A tryptophan on one strand of ApaG, a protein from Gammaproteobacteria, lies among hydrophobic side chains at the site where this nanobody is modelled.

Target sequence: MDSADKVFVHVMPHYMAEESNADKNRYVFSYTVSITNETEQPVQLMSRHWIITNGETLATQEVRGDGVVGQQPIIQPGDSYTYTSGTVMEAPVGTMHGRYTMLDQDGEFFDVSIPVFTLAVTNSVH

Starting nanobody: QVQLVESGGGLVQAEGSLRLSCLVSGDGFSVFTVGWYRQAPGKQREFVARINIDGSLDYADSVRGRFTISKDNSKKTLYLQMGSLQPEDTAVYYCRLDMVQPYWGQGTQVTVSS

Computed backbone of the complex, before any changes:
Amino acid sequence: MDSADKVFVHVMPHYMAEESNADKNRYVFSYTVSITNETEQPVQLMSRHWIITNGETLATQEVRGDGVVGQQPIIQPGDSYTYTSGTVMEAPVGTMHGRYTMLDQDGEFFDVSIPVFTLAVTNSVH
Amino acid sequence: QVQLVESGGGLVQAEGSLRLSCLVSGDGFSVFTVGWYRQAPGKQREFVARINIDGSLDYADSVRGRFTISKDNSKKTLYLQMGSLQPEDTAVYYCRLDMVQPYWGQGTQVTVSS
């Protein structure tokens, strides 16, 4: 009954064409994250760790920080927390993955994996 | 890559007004959460106001009704209109852009004399 096995992360990336400038290799992506707590107690999102890979150069960047979007939300049993953030890539394709560090009511920290997702320029052709 | 530069701080008498500006260079200003924080001497930095991605506004209780946050995407500038200023509003004011990592300005001093 590991708490990490009952906290689920889903990520929906989106290419922001109007905010990007491909001529200058600036590709703006947003990502909307949904975190669902299916445990029986409240959990608090304390910090994040992102690993970002440029798909053309294979260079990686790591980002660590407290909370998300300036918040350390407490997610009640059965509830979801959703937020949107973003990044600027110097390539039209790449990946992100990482982890959240959570705190339960017993004062125990545990990590929840963020599944890998692709950031890619996608245009509606029709 | 992202740089934020605050301006518009200064000395003002109680009940006065100031307008702070934050010029943002780089990407992300138009779509991601931007806001103001402040730090008084000897205190922790605290939230003041923000514009969320969906355009909704949040204010700290201590400033609600007195401060107004706004932005101009074409000028890449975030604003804080501060009215009815009190000595307790004395602080260094910082702007912040929230992306995968947060970006902070260097701050602008606001001093409210009684």

All structures and binding outcomes here are computed, with no affinity measurements behind them. Numbering runs sequentially along each chain, not by an antibody scheme, and residues are the nanobody's unless marked as the target's. Each variant is built on, and compared with, the best design so far, called the template.

## Variant 1

Is the predicted effect of Val31 to Leu, Arg96 to Thr and Val100 to Asn positive, negative or null?

Prediction: Strongly negative, with no reliable pose. In the template, Val100 of CDR3 nestles against target Tyr31, Trp50, Ile52, Val63 and Thr87. Polar Asn probably suits this greasy patch poorly, though the other mutations may contribute.

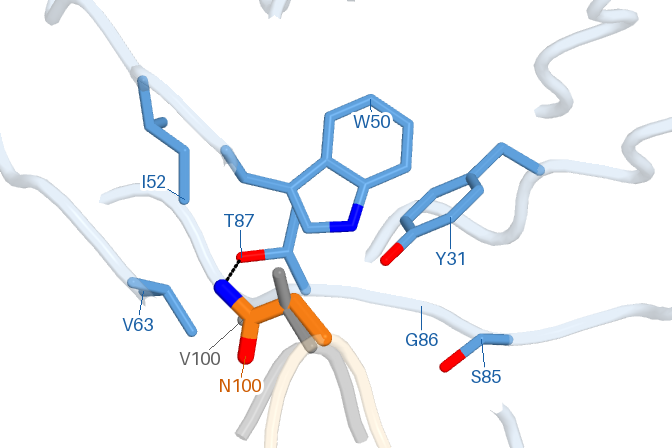
Val100 to Asn near target Trp50, Ile52 and Val63, with the old side chain gray, the new one orange and target residues blue. Only one of the repeated predictions is pictured each time, with dashes for its possible hydrogen bonds; the text counts only contacts that most of the models share.

## Variant 2

True or false: with Ser30 to Leu and Arg50 to Glu, predicted binding about equals the template's?

Prediction: False; it is far weaker. Leu30 in CDR1 still hydrogen-bonds to target Glu19, through its backbone, while Glu50 in CDR2 loses arginine's light touch on target Gln71. The charge reversal may matter, but these small contact changes leave the drop unexplained.

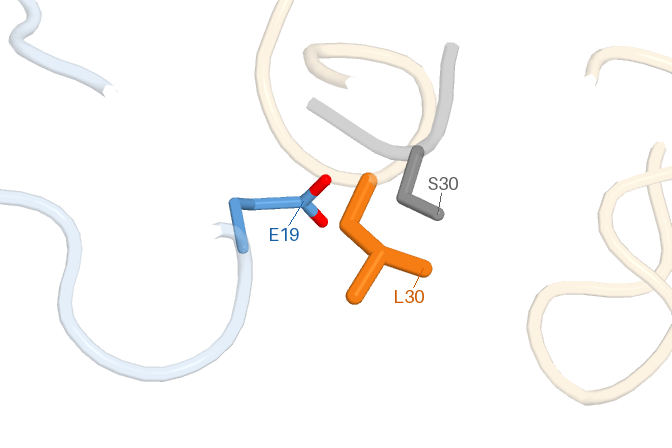
Ser30 to Leu beside target Glu19.

## Variant 3

Following Asp98 to Gly, how does modelled binding compare?

Prediction: It is much worse, and the pose becomes uncertain. Asp98 rests against target Val69. Glycine removes that side chain and may loosen CDR3 just ahead of Met99 and Val100, whose backbones hydrogen-bond to the target.

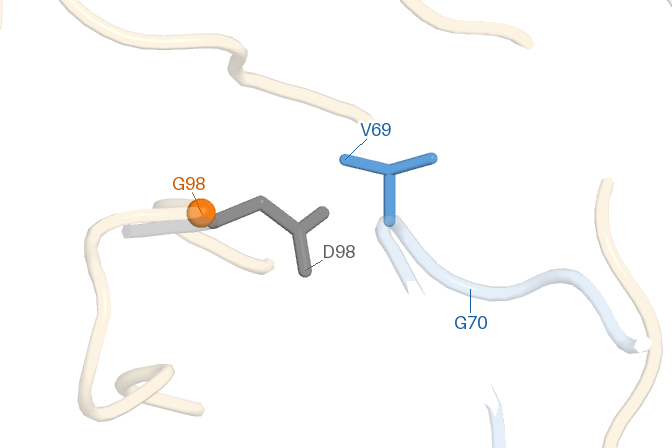
Asp98 to Gly near target Val69 and Gly70.

## Variant 4

In which direction does Asn52 to Tyr push computed binding?

Prediction: Downward. Asn52 in CDR2 has no lasting contact, whereas Tyr hydrogen-bonds to target Gln71. Met99 gains target Val88, but Val100 loses target Tyr31, so the larger ring may shift the fit.

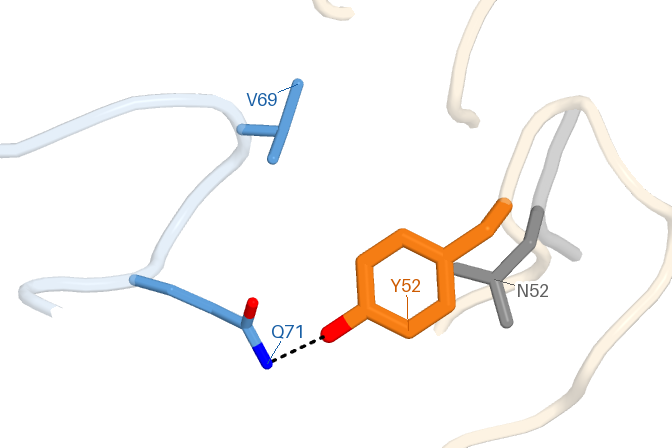
Asn52 to Tyr near target Val69 and Gln71.

## Variant 5

What affinity change is expected from Asp27 to Asn, Ser30 to Glu and Asp98 to Asn?

Prediction: A large decrease, with no dependable pose. Neutral Asn27 cannot keep the salt bridge to target Arg26, Glu30 would put like charges together at target Glu19, and Asp98 loses its charge. Any of these could be responsible.

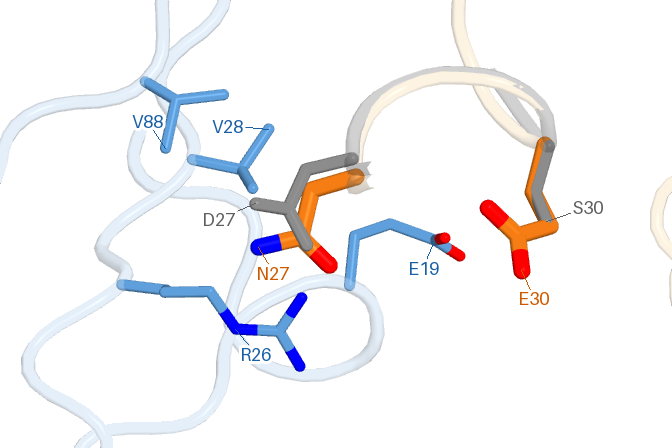
Asp27 to Asn and Ser30 to Glu, overlaid on the template's pose near target Arg26 and Glu19.

## Variant 6

Is the modelled effect of Val31 to Tyr, Arg96 to Thr and Gln101 to Asp positive, negative or null?

Prediction: Positive, and this becomes the template. Tyr31 keeps valine's contacts with target Met16 and Glu19, perhaps covering them more broadly. Asp101 still meets target Val63, and Thr96 gives up a faint contact with target Gly70. Met99 gains target Val88 but loses its backbone bond to target Ser85. No single mutation can be credited.

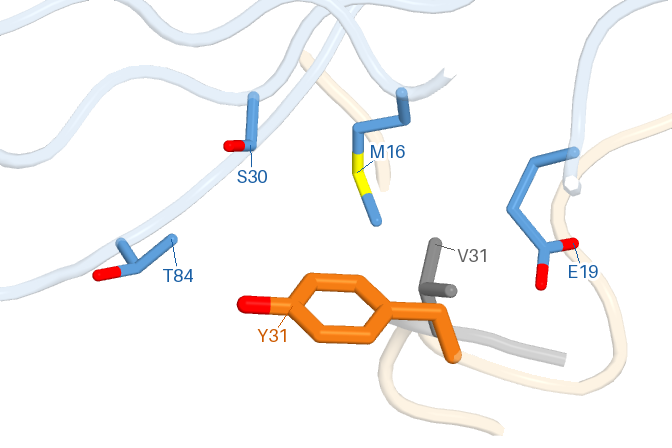
Val31 to Tyr near target Met16 and Glu19.

## Variant 7

True or false: Phe32 to Leu, Arg50 to Leu and Asp98 to Thr leave predicted binding about equal?

Prediction: False; it falls sharply, and no convincing pose emerges. The Phe32 ring in CDR1 lies across target Met16, Val28, Ser30, Ser85 and Gly86. Leucine may cover this surface poorly, but two charged residues near the target's Val69 loop also disappear.

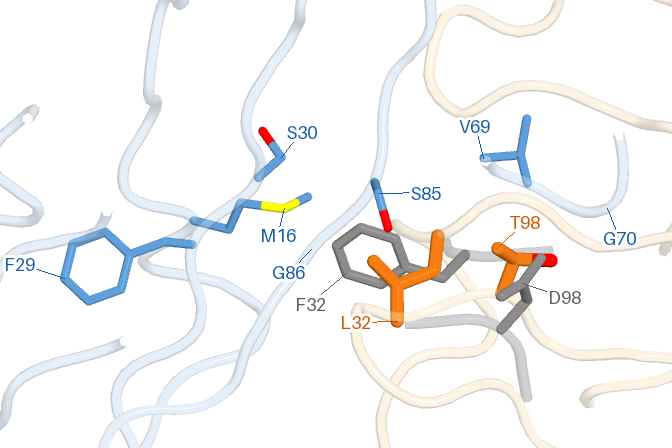
Phe32 to Leu and Asp98 to Thr near target Met16, Ser30, Val69 and Gly86.

## Variant 8

Following Phe32 to His and Asp98 to Leu, how does computed binding compare?

Prediction: It is far worse, without a trustworthy pose. Histidine offers a smaller, more polar ring beside target Val28, and leucine replaces a carboxylate near target Gly70 with hydrocarbon. Their effects cannot be separated.

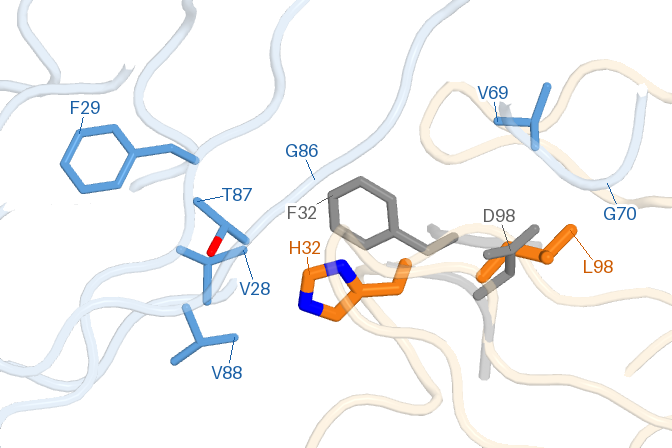
Phe32 to His and Asp98 to Leu near target Val28, Val69 and Gly70.

## Variant 9

In which direction does Val34 to Thr push modelled binding?

Prediction: Nowhere much, so the template stays. The side chains are similar in shape, and neither makes lasting contact with the target from this CDR1 position.

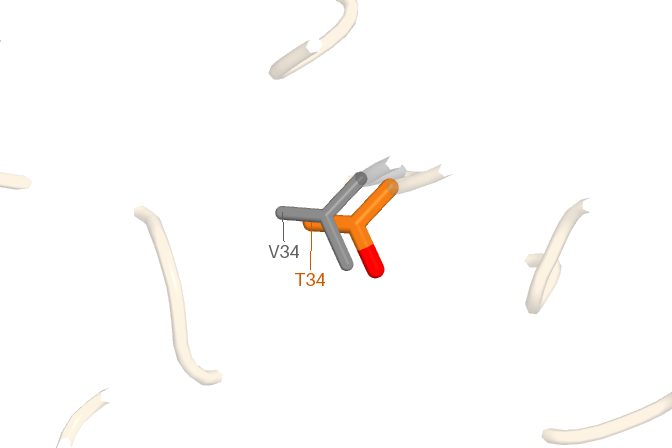
Val34 to Thr, with no target residue near enough to draw.

## Variant 10

What affinity change is expected from Ser30 to Arg, Phe32 to Leu and Ile53 to Val?

Prediction: A steep decrease, with the pose unresolved. Arg30 could in principle pair with target Glu19, but the Phe32 ring is gone again, and the side chain facing target Thr84 from CDR2 is shorter. Losing the ring is a plausible cause, though not isolated.

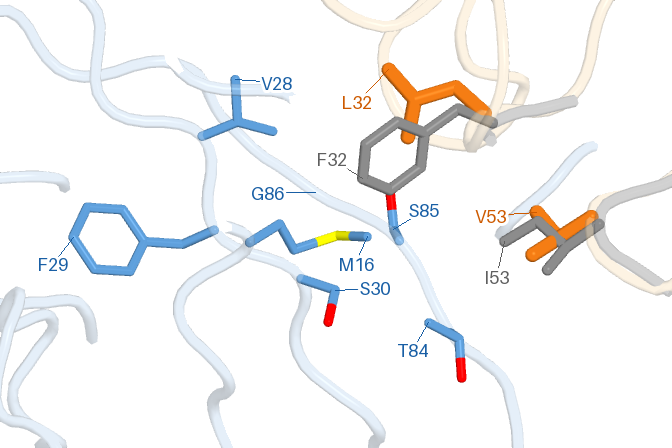
Phe32 to Leu and Ile53 to Val, overlaid on the template's pose near target Val28, Thr84 and Gly86.

## Variant 11

Is the computed effect of Ile53 to His positive, negative or null?

Prediction: Positive, and His53 is carried forward. Like isoleucine, it leans on target Thr84, while Arg50 now settles against target Gln71. A flat, polar ring may suit the threonine and seat CDR2 better.

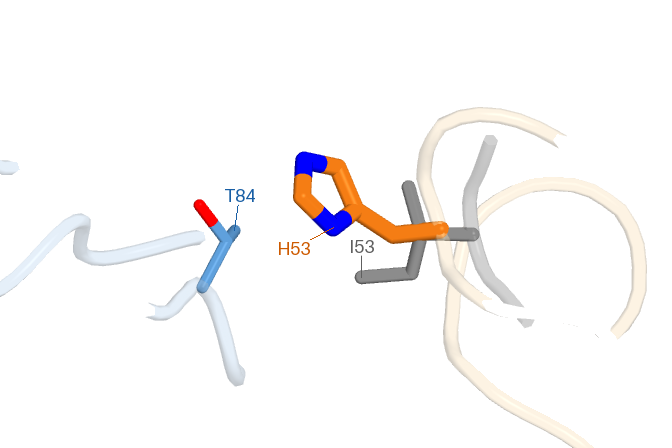
Ile53 to His beside target Thr84.

## Variant 12

True or false: Arg50 to Lys with His53 to Met leaves predicted binding about equal?

Prediction: False; it is much weaker. Met53 still meets target Thr84, but Lys50 only grazes target Gln71, and Val100 loses target Val63. Keeping a positive charge at position 50 is not enough in this pairing.

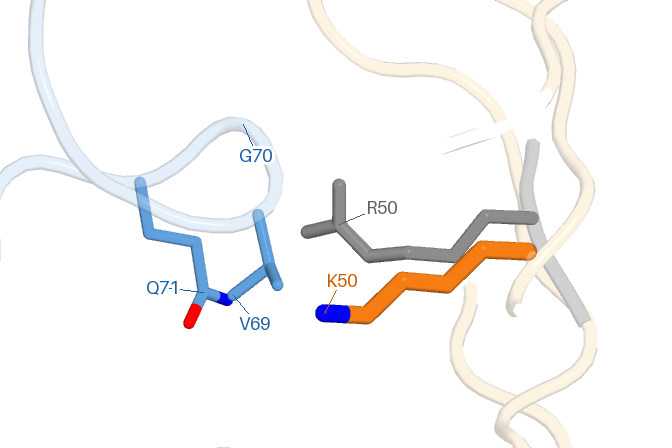
Arg50 to Lys near target Val69, Gly70 and Gln71.

## Variant 13

Following Arg50 to Gly and His53 to Phe, how does modelled binding compare?

Prediction: It is worse. Phe53 reaches target Ser30 as well as Thr84, and the nanobody's Tyr31 gains a hydrogen bond to target Glu18. However, Gly50 cannot reach target Gln71 and Val100 again loses target Val63, which may outweigh those additions.

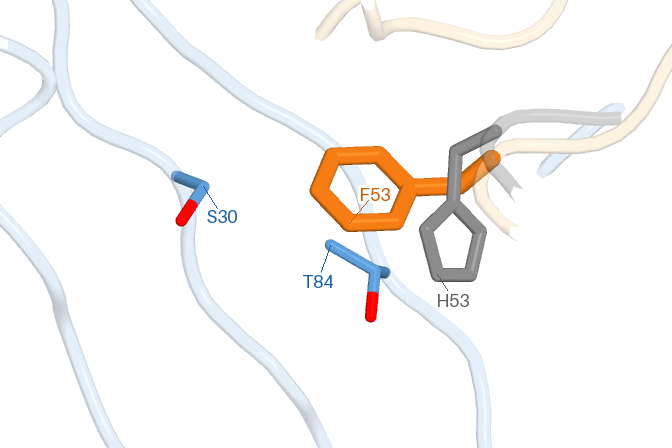
His53 to Phe near target Ser30 and Thr84.

## Variant 14

In which direction do Thr96 to Arg and Pro102 to Thr push computed binding?

Prediction: Upward, and both enter the template. Proline only brushes target Arg48, whereas Thr102 in CDR3 hydrogen-bonds to it, and the restored Arg96 skims target Gly70. Met99 regains its backbone bond to target Ser85 and Asp27 reaches target Val88, although Val100 loses target Tyr31. The bond to target Arg48 is a plausible contributor, but neither mutation is tested alone.

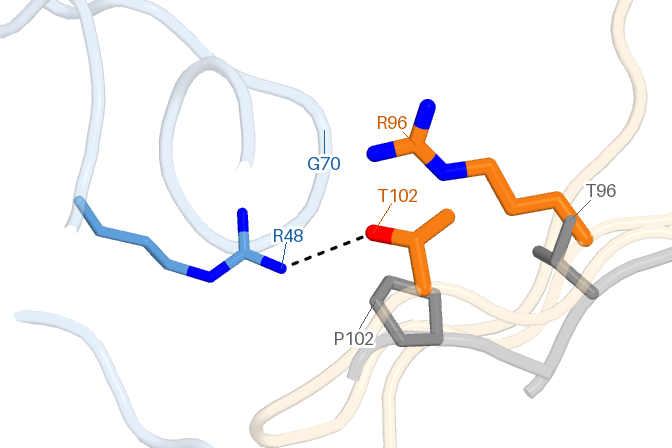
Pro102 to Thr and Thr96 to Arg near target Arg48 and Gly70.

## Variant 15

What affinity change is expected from Arg50 to Gln and Arg96 to Asn?

Prediction: A decrease. Arg50 hydrogen-bonds to the backbone of target Gly70 and lies against target Gln71; Gln50 only skirts that loop, and Asn96 makes no lasting contact. Asp98 picks up a bond to the same glycine's backbone, apparently without making up the loss.

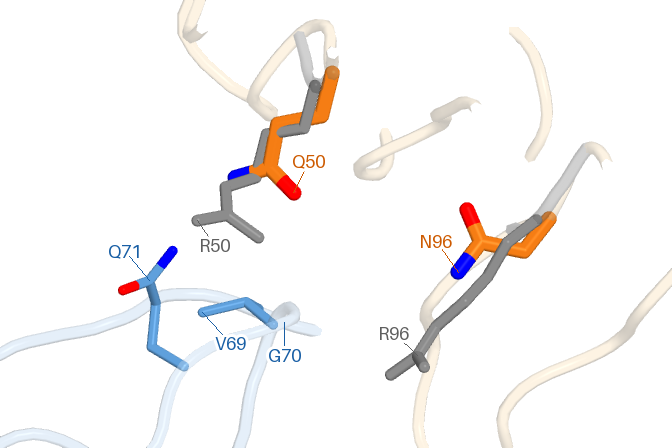
Arg50 to Gln and Arg96 to Asn near target Val69, Gly70 and Gln71.

## Variant 16

Is the predicted effect of Asp101 to Gln positive, negative or null?

Prediction: About null, so Asp101 stays. Both side chains rest on target Val63, suggesting that charge matters little here and that this position contributes little to the gain in variant 6.

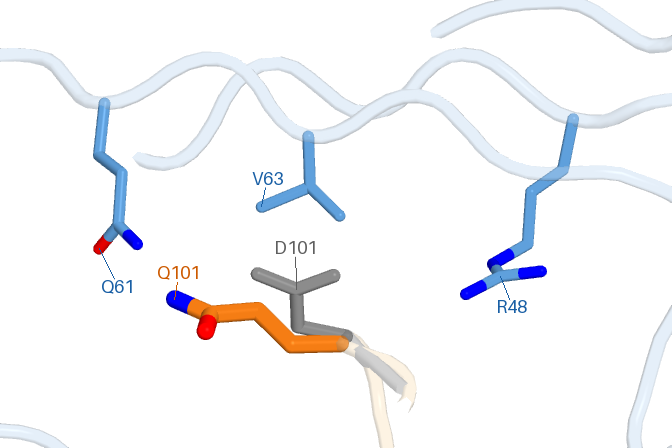
Asp101 to Gln near target Arg48, Gln61 and Val63.

## Variant 17

True or false: Thr102 to Ser leaves modelled binding about equal?

Prediction: True, and Thr102 is retained. Serine keeps the hydrogen bond to target Arg48, so threonine's methyl group seems dispensable. Asp27 loses some packing against target Arg26 at no evident cost.

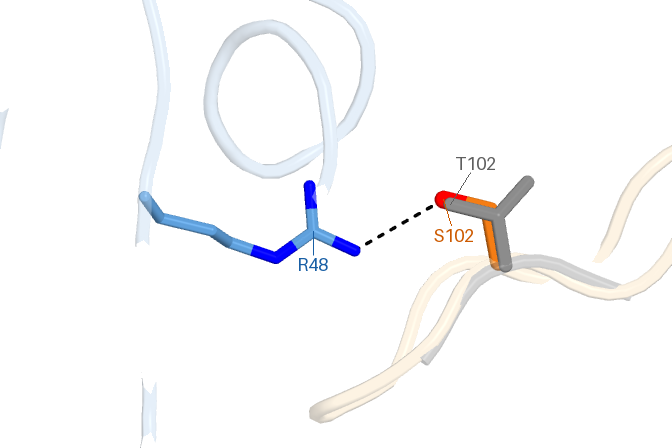
Thr102 to Ser beside target Arg48.

## Variant 18

Following Phe32 to Val, how does computed binding compare?

Prediction: It is worse. Valine holds none of the ring's contacts across target Met16, Val28, Ser30, Ser85 and Gly86, and Asp27 loses target Val88. This lone mutation supports the inference that the surface needs a broad hydrophobic ring.

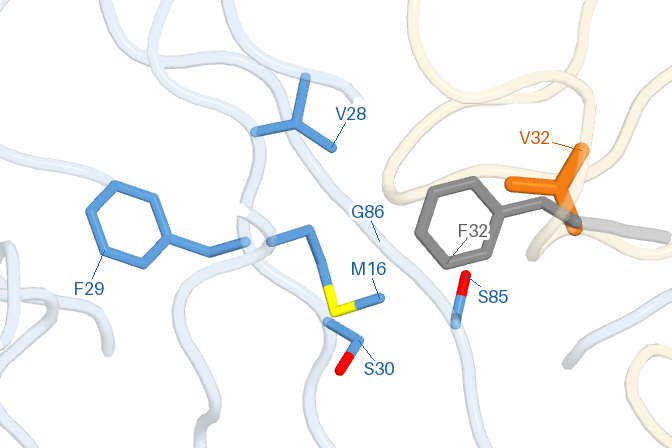
Phe32 to Val near target Met16, Val28, Ser30 and Gly86.

## The resulting nanobody

The best design is variant 14, which has a confidently modelled interface and is predicted to bind far better than the start. It carries Val31 to Tyr, Ile53 to His, Gln101 to Asp and Pro102 to Thr.

Final sequence: QVQLVESGGGLVQAEGSLRLSCLVSGDGFSYFTVGWYRQAPGKQREFVARINHDGSLDYADSVRGRFTISKDNSKKTLYLQMGSLQPEDTAVYYCRLDMVDTYWGQGTQVTVSS

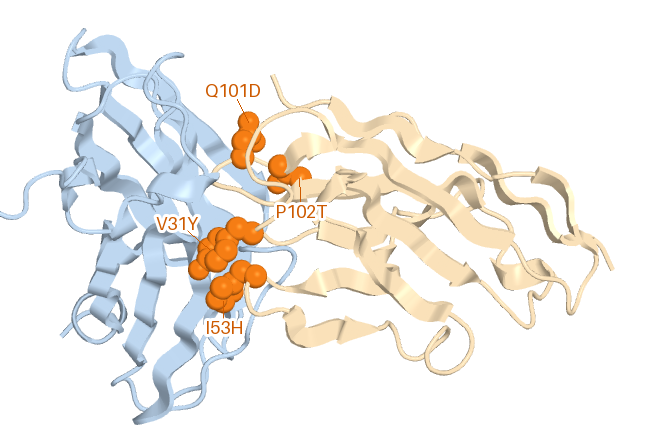
The whole final complex, with the target pale blue, the nanobody pale orange and side chains that differ from the start as orange spheres.

## What ApaG wants from a binder

The predictions favor a hydrophobic Val100 against target Trp50, Ile52 and Val63, with the backbone of Met99 and Val100 bonding to target Ser85, Gly86 and Arg48. They also favor Phe32 spread across the neighboring strands and Asp98 beside target Val69.

Around this core, the models prefer His53 at target Thr84, a small hydroxyl-bearing residue at 102 for target Arg48, Tyr31 on target Met16, Asp27 paired with target Arg26, and Arg50 along target Gly70 and Gln71. Every replacement of Arg50 lowers predicted binding, though always alongside other mutations. Positions 34 and 101 tolerate the polar substitutions tried.

The predictions argue against shrinking Phe32, replacing Asp98, placing tyrosine at 52 and, less certainly, making position 100 polar. An added hydrogen bond is no guarantee of better predicted binding when packing elsewhere is lost.